Side-chain replacements in a nanobody against a bacterial XRE family regulator

The nanobody covers a mostly helical patch on its target, a bacterial DNA-binding transcriptional regulator of the XRE family. Isoleucine, leucine and tyrosine side chains lie there among lysines and glutamates, offering both greasy surface and polar partners. Every structure and outcome described here is computed rather than measured.

Target sequence: MDSLSDRLKKSRISVGLNQTELGKIIGVGKTTISMYETGNSTPSDEIKLKIAEYFNVSVDYLLGKTDIKNH

Starting nanobody: QVQLVESGGGVVQAGGSLRLSCAASGSNYNPLTAAWYRQAPGNVRRLVAAIFIRLDSKNYEDSVRGRFTISRDNAENTVSLQMNSLKPEDTAIYYCNVLVKNSSTGEKYWSWGQGTQVTVSS

A model of the two together, with the target as the first chain:
């Protein structure tokens, strides 16, 4: 199953956002988004919830625990 | 699926205020996450503000921080954008984009409004 880093990047690209734009939506900087997408930092629980809600996926999907995006 | 309608746009003098609202028409409406975008002529649509309603978390682009406030209007169950200290560069078509939950099925989906024009004259 894909990692959080892979799923975040794919989700961002699929809706046409650059890292700066996604950062503005969820309240972090561009560099922070880059670190999430390269696996150099793990989002906090609050940021995970925002990412999952924005992309309309479950937290389990985001974390790579399932291939099912949401229920 | 819900249809979203923006309202509150118009023509205003620089320094003035407008309040945009985003409401559903003729359907159950349970907003979870909402964002306002704007598009000036010849430009791409860009984020203005976002709200995560259950988390009570709001985020703004730098140029509007301190002037605009995104909120949920409990009286009308709408998502609103209060725009103060308006500048000519705020002139654009404003769009709402809302993640809505269907109360009966639990299904969630994003919906866009049709847009409302905001014109700020100097």
């Amino acid at each position: 199953m894909d990692s959080l880093s892979d799923r975040l990047k794919k989700s961002r690209i699929s809706v046409g956002l650059n890292q700066t734009e996604l950062g503005k939506i969820i309240g972090v900087g561009k560099t922070t988004i880059s670190m999430y997408e390269t696996g150099n930092s793990t989002p906090s629980d609050e940021i995970k919830l925002k990412i999952a809600e924005y992309f309309n996926v479950s937290v389990d999907y985001l974390l790579g625990k399932t291939d099912i995006k949401n229920h | 699926q819900v249809q979203l309608v923006e309202s509150g746009g118009g023509v205003v003098q620089a320094g003035g205020s407008l309040r945009l609202s985003c409401a559903a028409s003729g359907s159950n409406y349970n907003p979870l996450t909402a964002a306002w975008y704007r598009q000036a002529p010849g430009n791409v649509r860009r984020l203005v503000a976002a709200i995560f309603i259950r988390l009570d978390s709001k985020n703004y682009e730098d140029s509007v921080r301190g002037r605009f406030t995104i909120s949920r209007d409990n009286a009308e169950n709408t998502v609103s954008l209060q725009m103060n200290s308006l500048k000519p560069e705020d002139t654009a078509i404003y769009y709402c984009n809302v993640l809505v939950k269907n109360s009966s099925t639990g299904e969630k989906y994003w919906s866009w409004g049709q847009g409302t024009q905001v014109t700020v004259s100097s």

Residues are numbered sequentially along each chain, not by an antibody scheme. At the start, the binder's CDR2 loop lies across target I25, I26, L49, K50, E53 and Y54, while CDR1 touches target E53 and CDR3 reaches target N56. Each step makes replacements in the baseline, the best binder so far, and is compared with it.

Introducing T33I in CDR1 and W110L in CDR3 is predicted to impair binding. Binder T33 hydrogen-bonds to target E53, and binder W110 to the backbone of target Y54. Neither new side chain can donate such a bond, a possible cause, though the variant has no reliable pose to inspect.

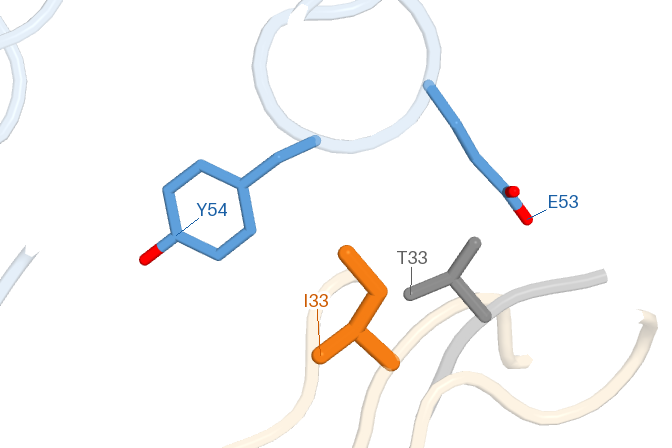
T33I beside target E53 and Y54, with the old side chain gray, the new one orange and target residues blue. Here and below, any dashes link polar atoms that lie close in one sampled model; only those that persist from model to model count as bonds in the text.

If F52D, G106R and Y109F are introduced, binding is predicted to weaken. Binder F52 in CDR2 rests against target I25, I26, K50, E53 and Y54, whereas the other two positions, in CDR3, hardly engage. No dependable pose emerges, but a charged aspartate on that largely greasy surface is the natural suspect.

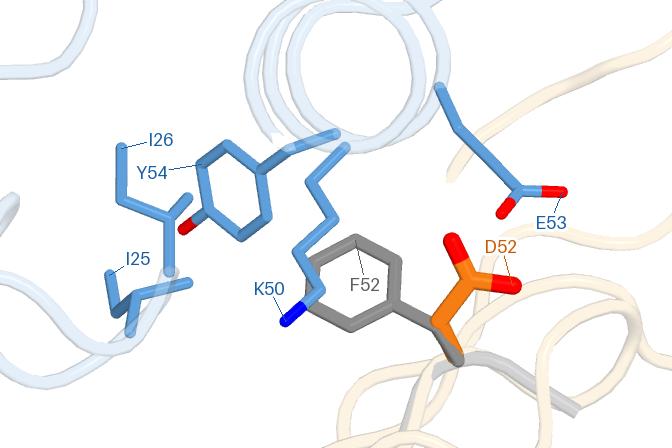
F52D with target I25, I26, K50, E53 and Y54.

With A50L, N59I and Y109E, computed binding comes out weaker than the baseline's. Binder A50 and N59, both in CDR2, touch target I25, and N59 bonds to its backbone. Leucine may crowd the spot and isoleucine forfeits the bond, although the model cannot place this variant with confidence.

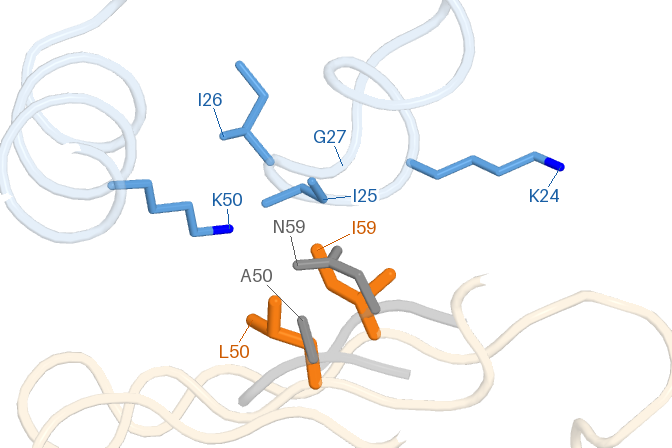
N59I and A50L near target K24, I25 and I26.

F52Y alone renders the binder less potent in the prediction, and leaves its pose uncertain. The only addition is a hydroxyl, which perhaps finds no good partner where the ring meets target I25, I26 and Y54.

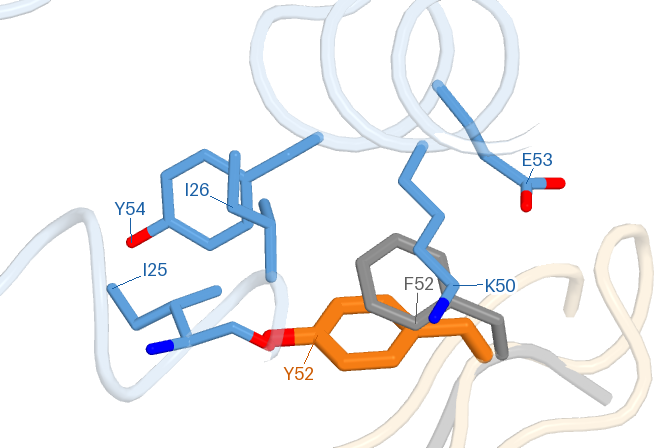
F52Y with target I25, I26, K50, E53 and Y54.

The L55W variant, altered in CDR2, is modelled as a far better binder than the baseline. Leucine lies against target L49 and K50; tryptophan keeps both and extends to target E46, while binder F52 lets go of target E53. The broad indole plausibly covers more of the helix, including the carbon stems of its charged residues. This becomes the baseline.

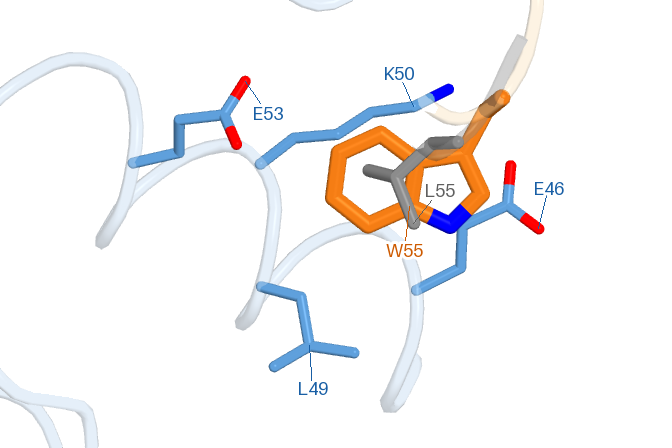
L55W with target E46, L49, K50 and E53.

For F52Q, S57Y and K108H, the predicted call is greatly reduced binding, with no trustworthy pose. Glutamine puts a polar amide where the phenyl ring meets target I25 and I26, and tyrosine displaces the CDR2 serine that bonds to target K50. Binder K108 bonds to target N56 through its backbone, which histidine could in principle still do.

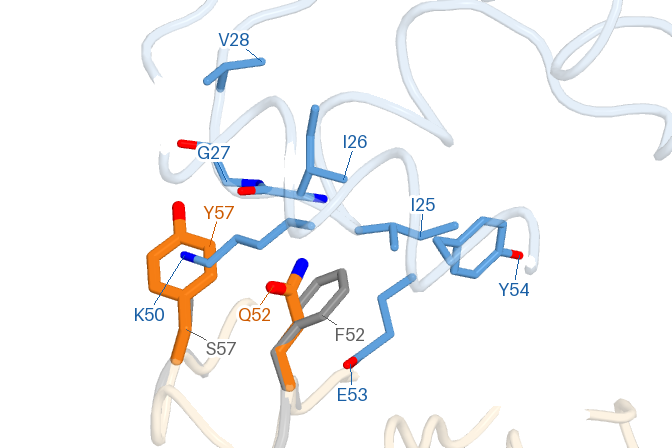
F52Q and S57Y near target I25, I26, K50 and Y54.

The pair F52M and L99Q is predicted to improve binding. Methionine keeps contact with target I25, I26 and K50 but leaves target Y54. In CDR3, where leucine merely leans on target E53, glutamine hydrogen-bonds to the backbone of target E53 and Y54. Binder L47 picks up target E21, while binder T33, S57 and N59 lose their original hydrogen bonds. The new backbone bonds may outweigh those losses, though neither replacement is tested alone. Both enter the baseline.

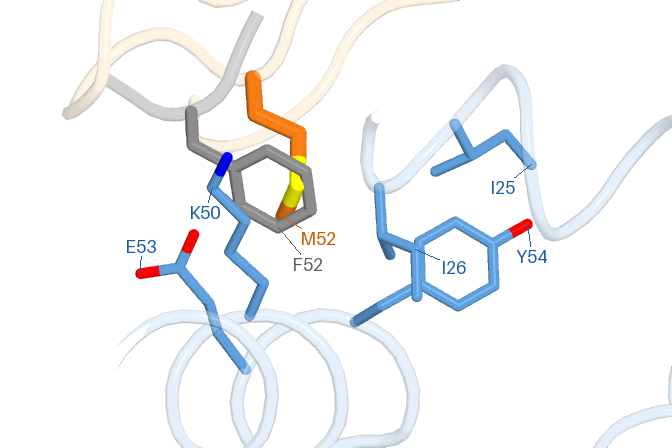
F52M with target I25, I26, K50, E53 and Y54.

If T33I and M52F go in, binding is expected to stay about the same. Isoleucine adds packing on target E53, phenylalanine regains target Y54, and the original bonds of binder S57 and N59 return. Binder L47, however, releases target E21. It looks like an even trade, and the baseline stands.

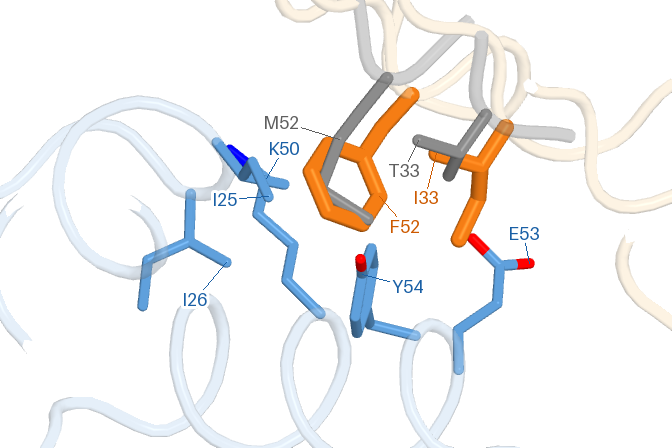
M52F and T33I with target I25, I26, K50, E53 and Y54.

With A50V, M52K and S57A, predicted binding comes out far weaker, and no firm pose is found. Lysine brings a positive charge to where methionine touches target I25, I26 and K50, itself positive. Valine adds bulk beside target I25, while the serine being replaced only grazes target K50.

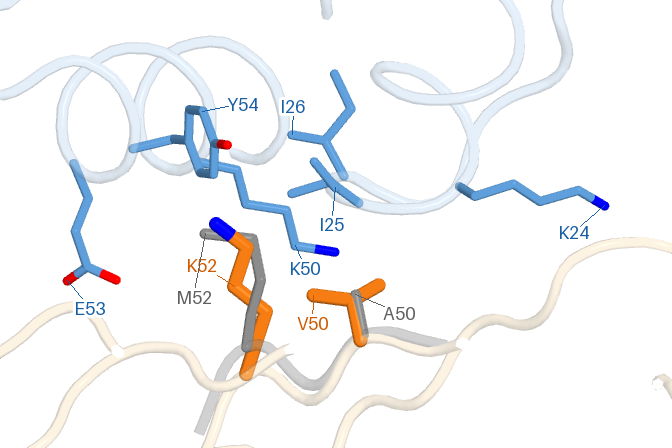
M52K and A50V near target I25, I26 and K50.

L32A with N59Y renders the binder much less potent, by computation. Alanine in CDR1 all but loses the leucine's contact with target E53. Tyrosine rests on target K24 and I25 but gives up the asparagine's bond to the K24 backbone, and binder Y60 loses its bond to that lysine too. Extra packing elsewhere apparently fails to compensate.

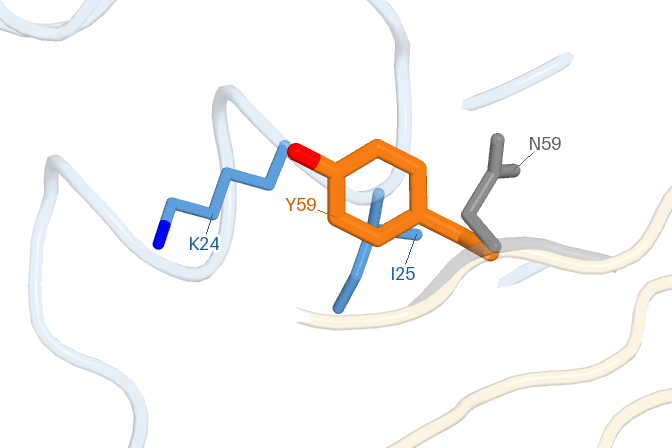
N59Y with target K24 and I25.

The Y29L and L32N variant is predicted to be a far worse binder. Binder position 29 makes no lasting contact either way, and the new asparagine actually gains a hydrogen bond to target E53. Yet binder L47 and N59 lose their contacts on the side chain and backbone of target K24, suggesting that a change in CDR1 shifts the whole fit.

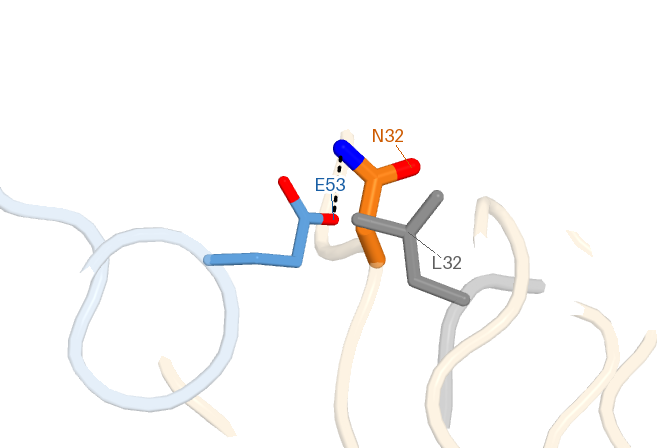
L32N beside target E53.

For L32N combined with Q99L, the forecast is sharply reduced binding. This time the asparagine scarcely reaches target E53, and leucine 99 exchanges the glutamine's backbone bonds for packing on target N56. Binder L32 is replaced in each of these three steps, so it may matter to this baseline, but it is never changed alone.

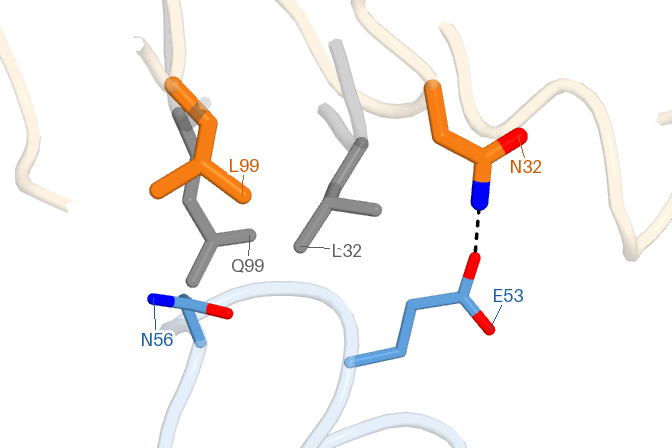
Q99L and L32N with target E53 and N56.

Together, T33I, A50P and R54Y are expected to improve binding. Isoleucine packs against target E53 as well as target Y54, and proline keeps the alanine's contact with target I25. The binder's new tyrosine surrenders the arginine's salt bridge and only brushes target E53, but binder M52 now packs on that glutamate and binder W55 hydrogen-bonds to it. Binder M52 also leaves target I26. A snugger fit around the glutamate may explain the gain, which belongs to the trio as a whole. All three are carried forward.

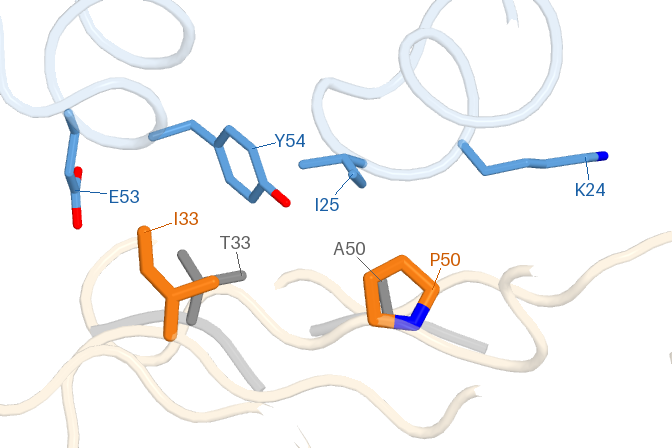
T33I and A50P with target K24, I25, E53 and Y54.

If P50A, M52F and Q99L restore three starting residues, binding is expected to weaken. Alanine keeps little hold on target I25, phenylalanine settles toward target I25 and I26, and leucine cannot bond to the backbone of target E53. Binder Y37 and L47 also lose target L17 and E21, which the returning bonds of binder S57 and N59 seem unable to offset.

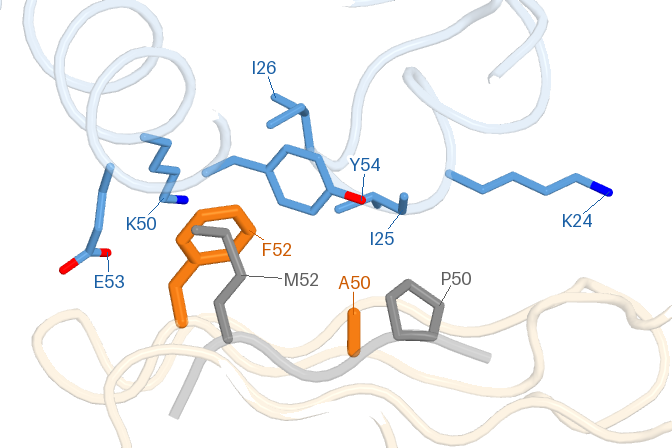
M52F and P50A near target I25, I26, K50 and E53.

With P31M, M52W and W55L, modelled binding comes out about equal to the baseline's. Binder position 31 stays clear of the target. Leucine 55 loses nearly all the tryptophan's contacts, but tryptophan 52 adds packing on target Y54 and a bond to the backbone of target I25. Binder Y37, K108 and W110 also gain hydrogen bonds. Gains and losses appear to cancel, and the baseline is kept.

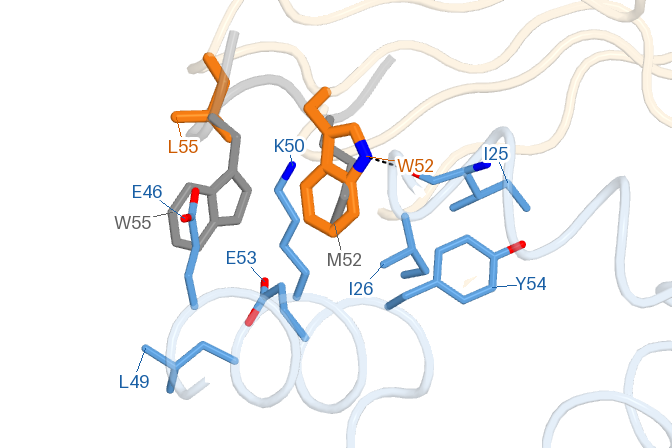
M52W and W55L with target I25, E46, L49, K50, E53 and Y54.

N59P alone renders the binder far less potent in the model, with no convincing pose. Binder N59 packs on target K24 and bonds to its backbone. Proline cannot donate that bond and may also distort the binder's own strand.

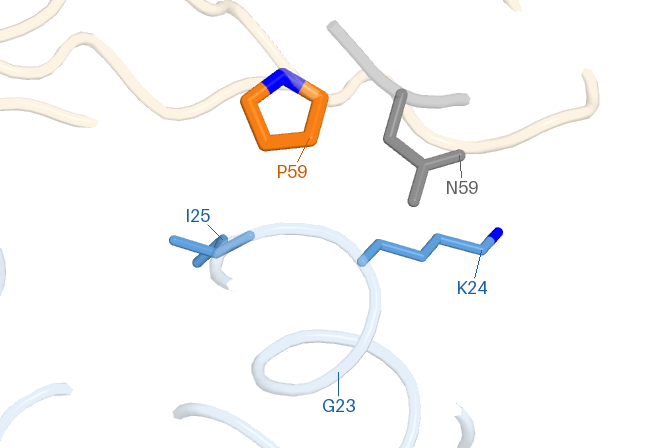
N59P near target G23, K24 and I25.

The variant carrying I33V, M52K and Q99Y is computed to be a far worse binder. Valine trims the side chain lying on target E53 and Y54, lysine again brings a charge near target K50, and tyrosine removes the amide that bonds to the target backbone. Without a credible pose, these remain candidate explanations.

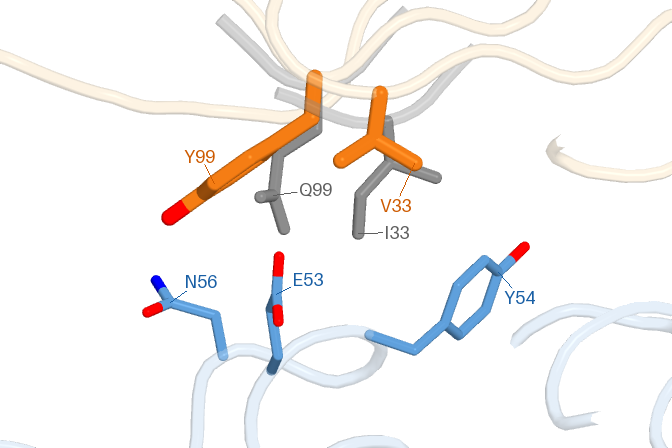
Q99Y and I33V with target E53, Y54 and N56.

For P50A, M52F and Q99G, the prediction is greatly reduced binding and an unresolved pose. This differs from the earlier triple reversion only in having glycine instead of leucine at binder position 99. Its steeper fall suggests that a side chain there helps, whether it packs on target E53 or bonds to it.

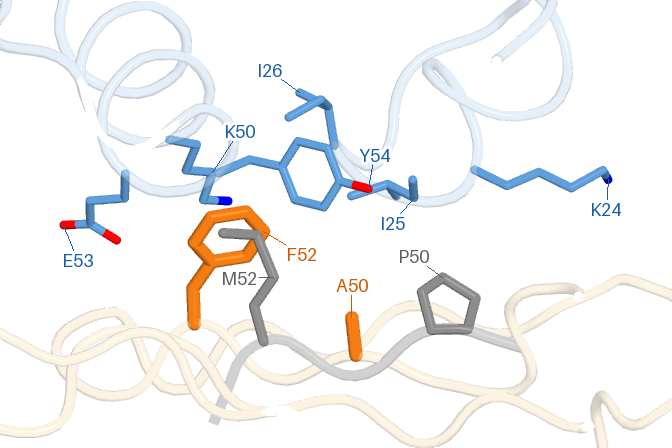
M52F and P50A near target I25, I26, K50 and E53.

Introducing L32H, I33Y and N59Y is predicted to impair binding severely, and the variant cannot be placed reliably. Binder L32 now only skims target E53, but tyrosine may be too large for the space binder I33 fills against target E53 and Y54. Position 59 once more loses the amide that bonds to target K24.

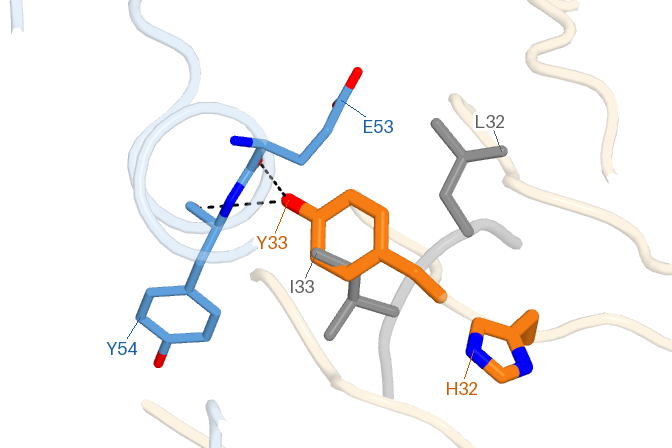
I33Y and L32H with target E53 and Y54.

The best design overall carries T33I, A50P, F52M, R54Y, L55W and L99Q. It is predicted to bind far better than the starting nanobody, with a confidently modelled interface.

Final nanobody: QVQLVESGGGVVQAGGSLRLSCAASGSNYNPLIAAWYRQAPGNVRRLVAPIMIYWDSKNYEDSVRGRFTISRDNAENTVSLQMNSLKPEDTAIYYCNVQVKNSSTGEKYWSWGQGTQVTVSS

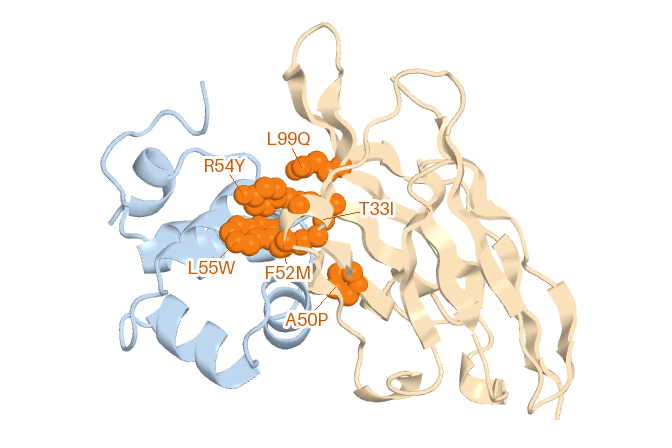
The whole final complex, target pale blue and binder pale orange, with side chains that differ from the start as orange spheres.

The predictions favor a binder that covers the target helix bearing E46, L49, K50, E53 and Y54. Tryptophan at binder position 55 is the one gain shown in isolation. Binder position 52 suits a hydrophobic side chain: methionine, or phenylalanine or tryptophan in the right company. Isoleucine at 33, proline at 50 and glutamine at 99 each arrive within a favorable combination, the first two supplying compact packing and the last a bond to the target backbone. The salt bridge from binder position 54 appears dispensable.

Along the neighboring helix, the predictions favor keeping binder L47 against target E21 and I25, and binder N59 bonded to target K24, which also forms a salt bridge with binder D62. They disfavor tyrosine at binder position 52, proline at 59 and glycine at 99. With less certainty, because other replacements came along, they also argue against charged or amide side chains at 52, leucine or valine at 50, other substitutes for N59, and replacing L32 or W110.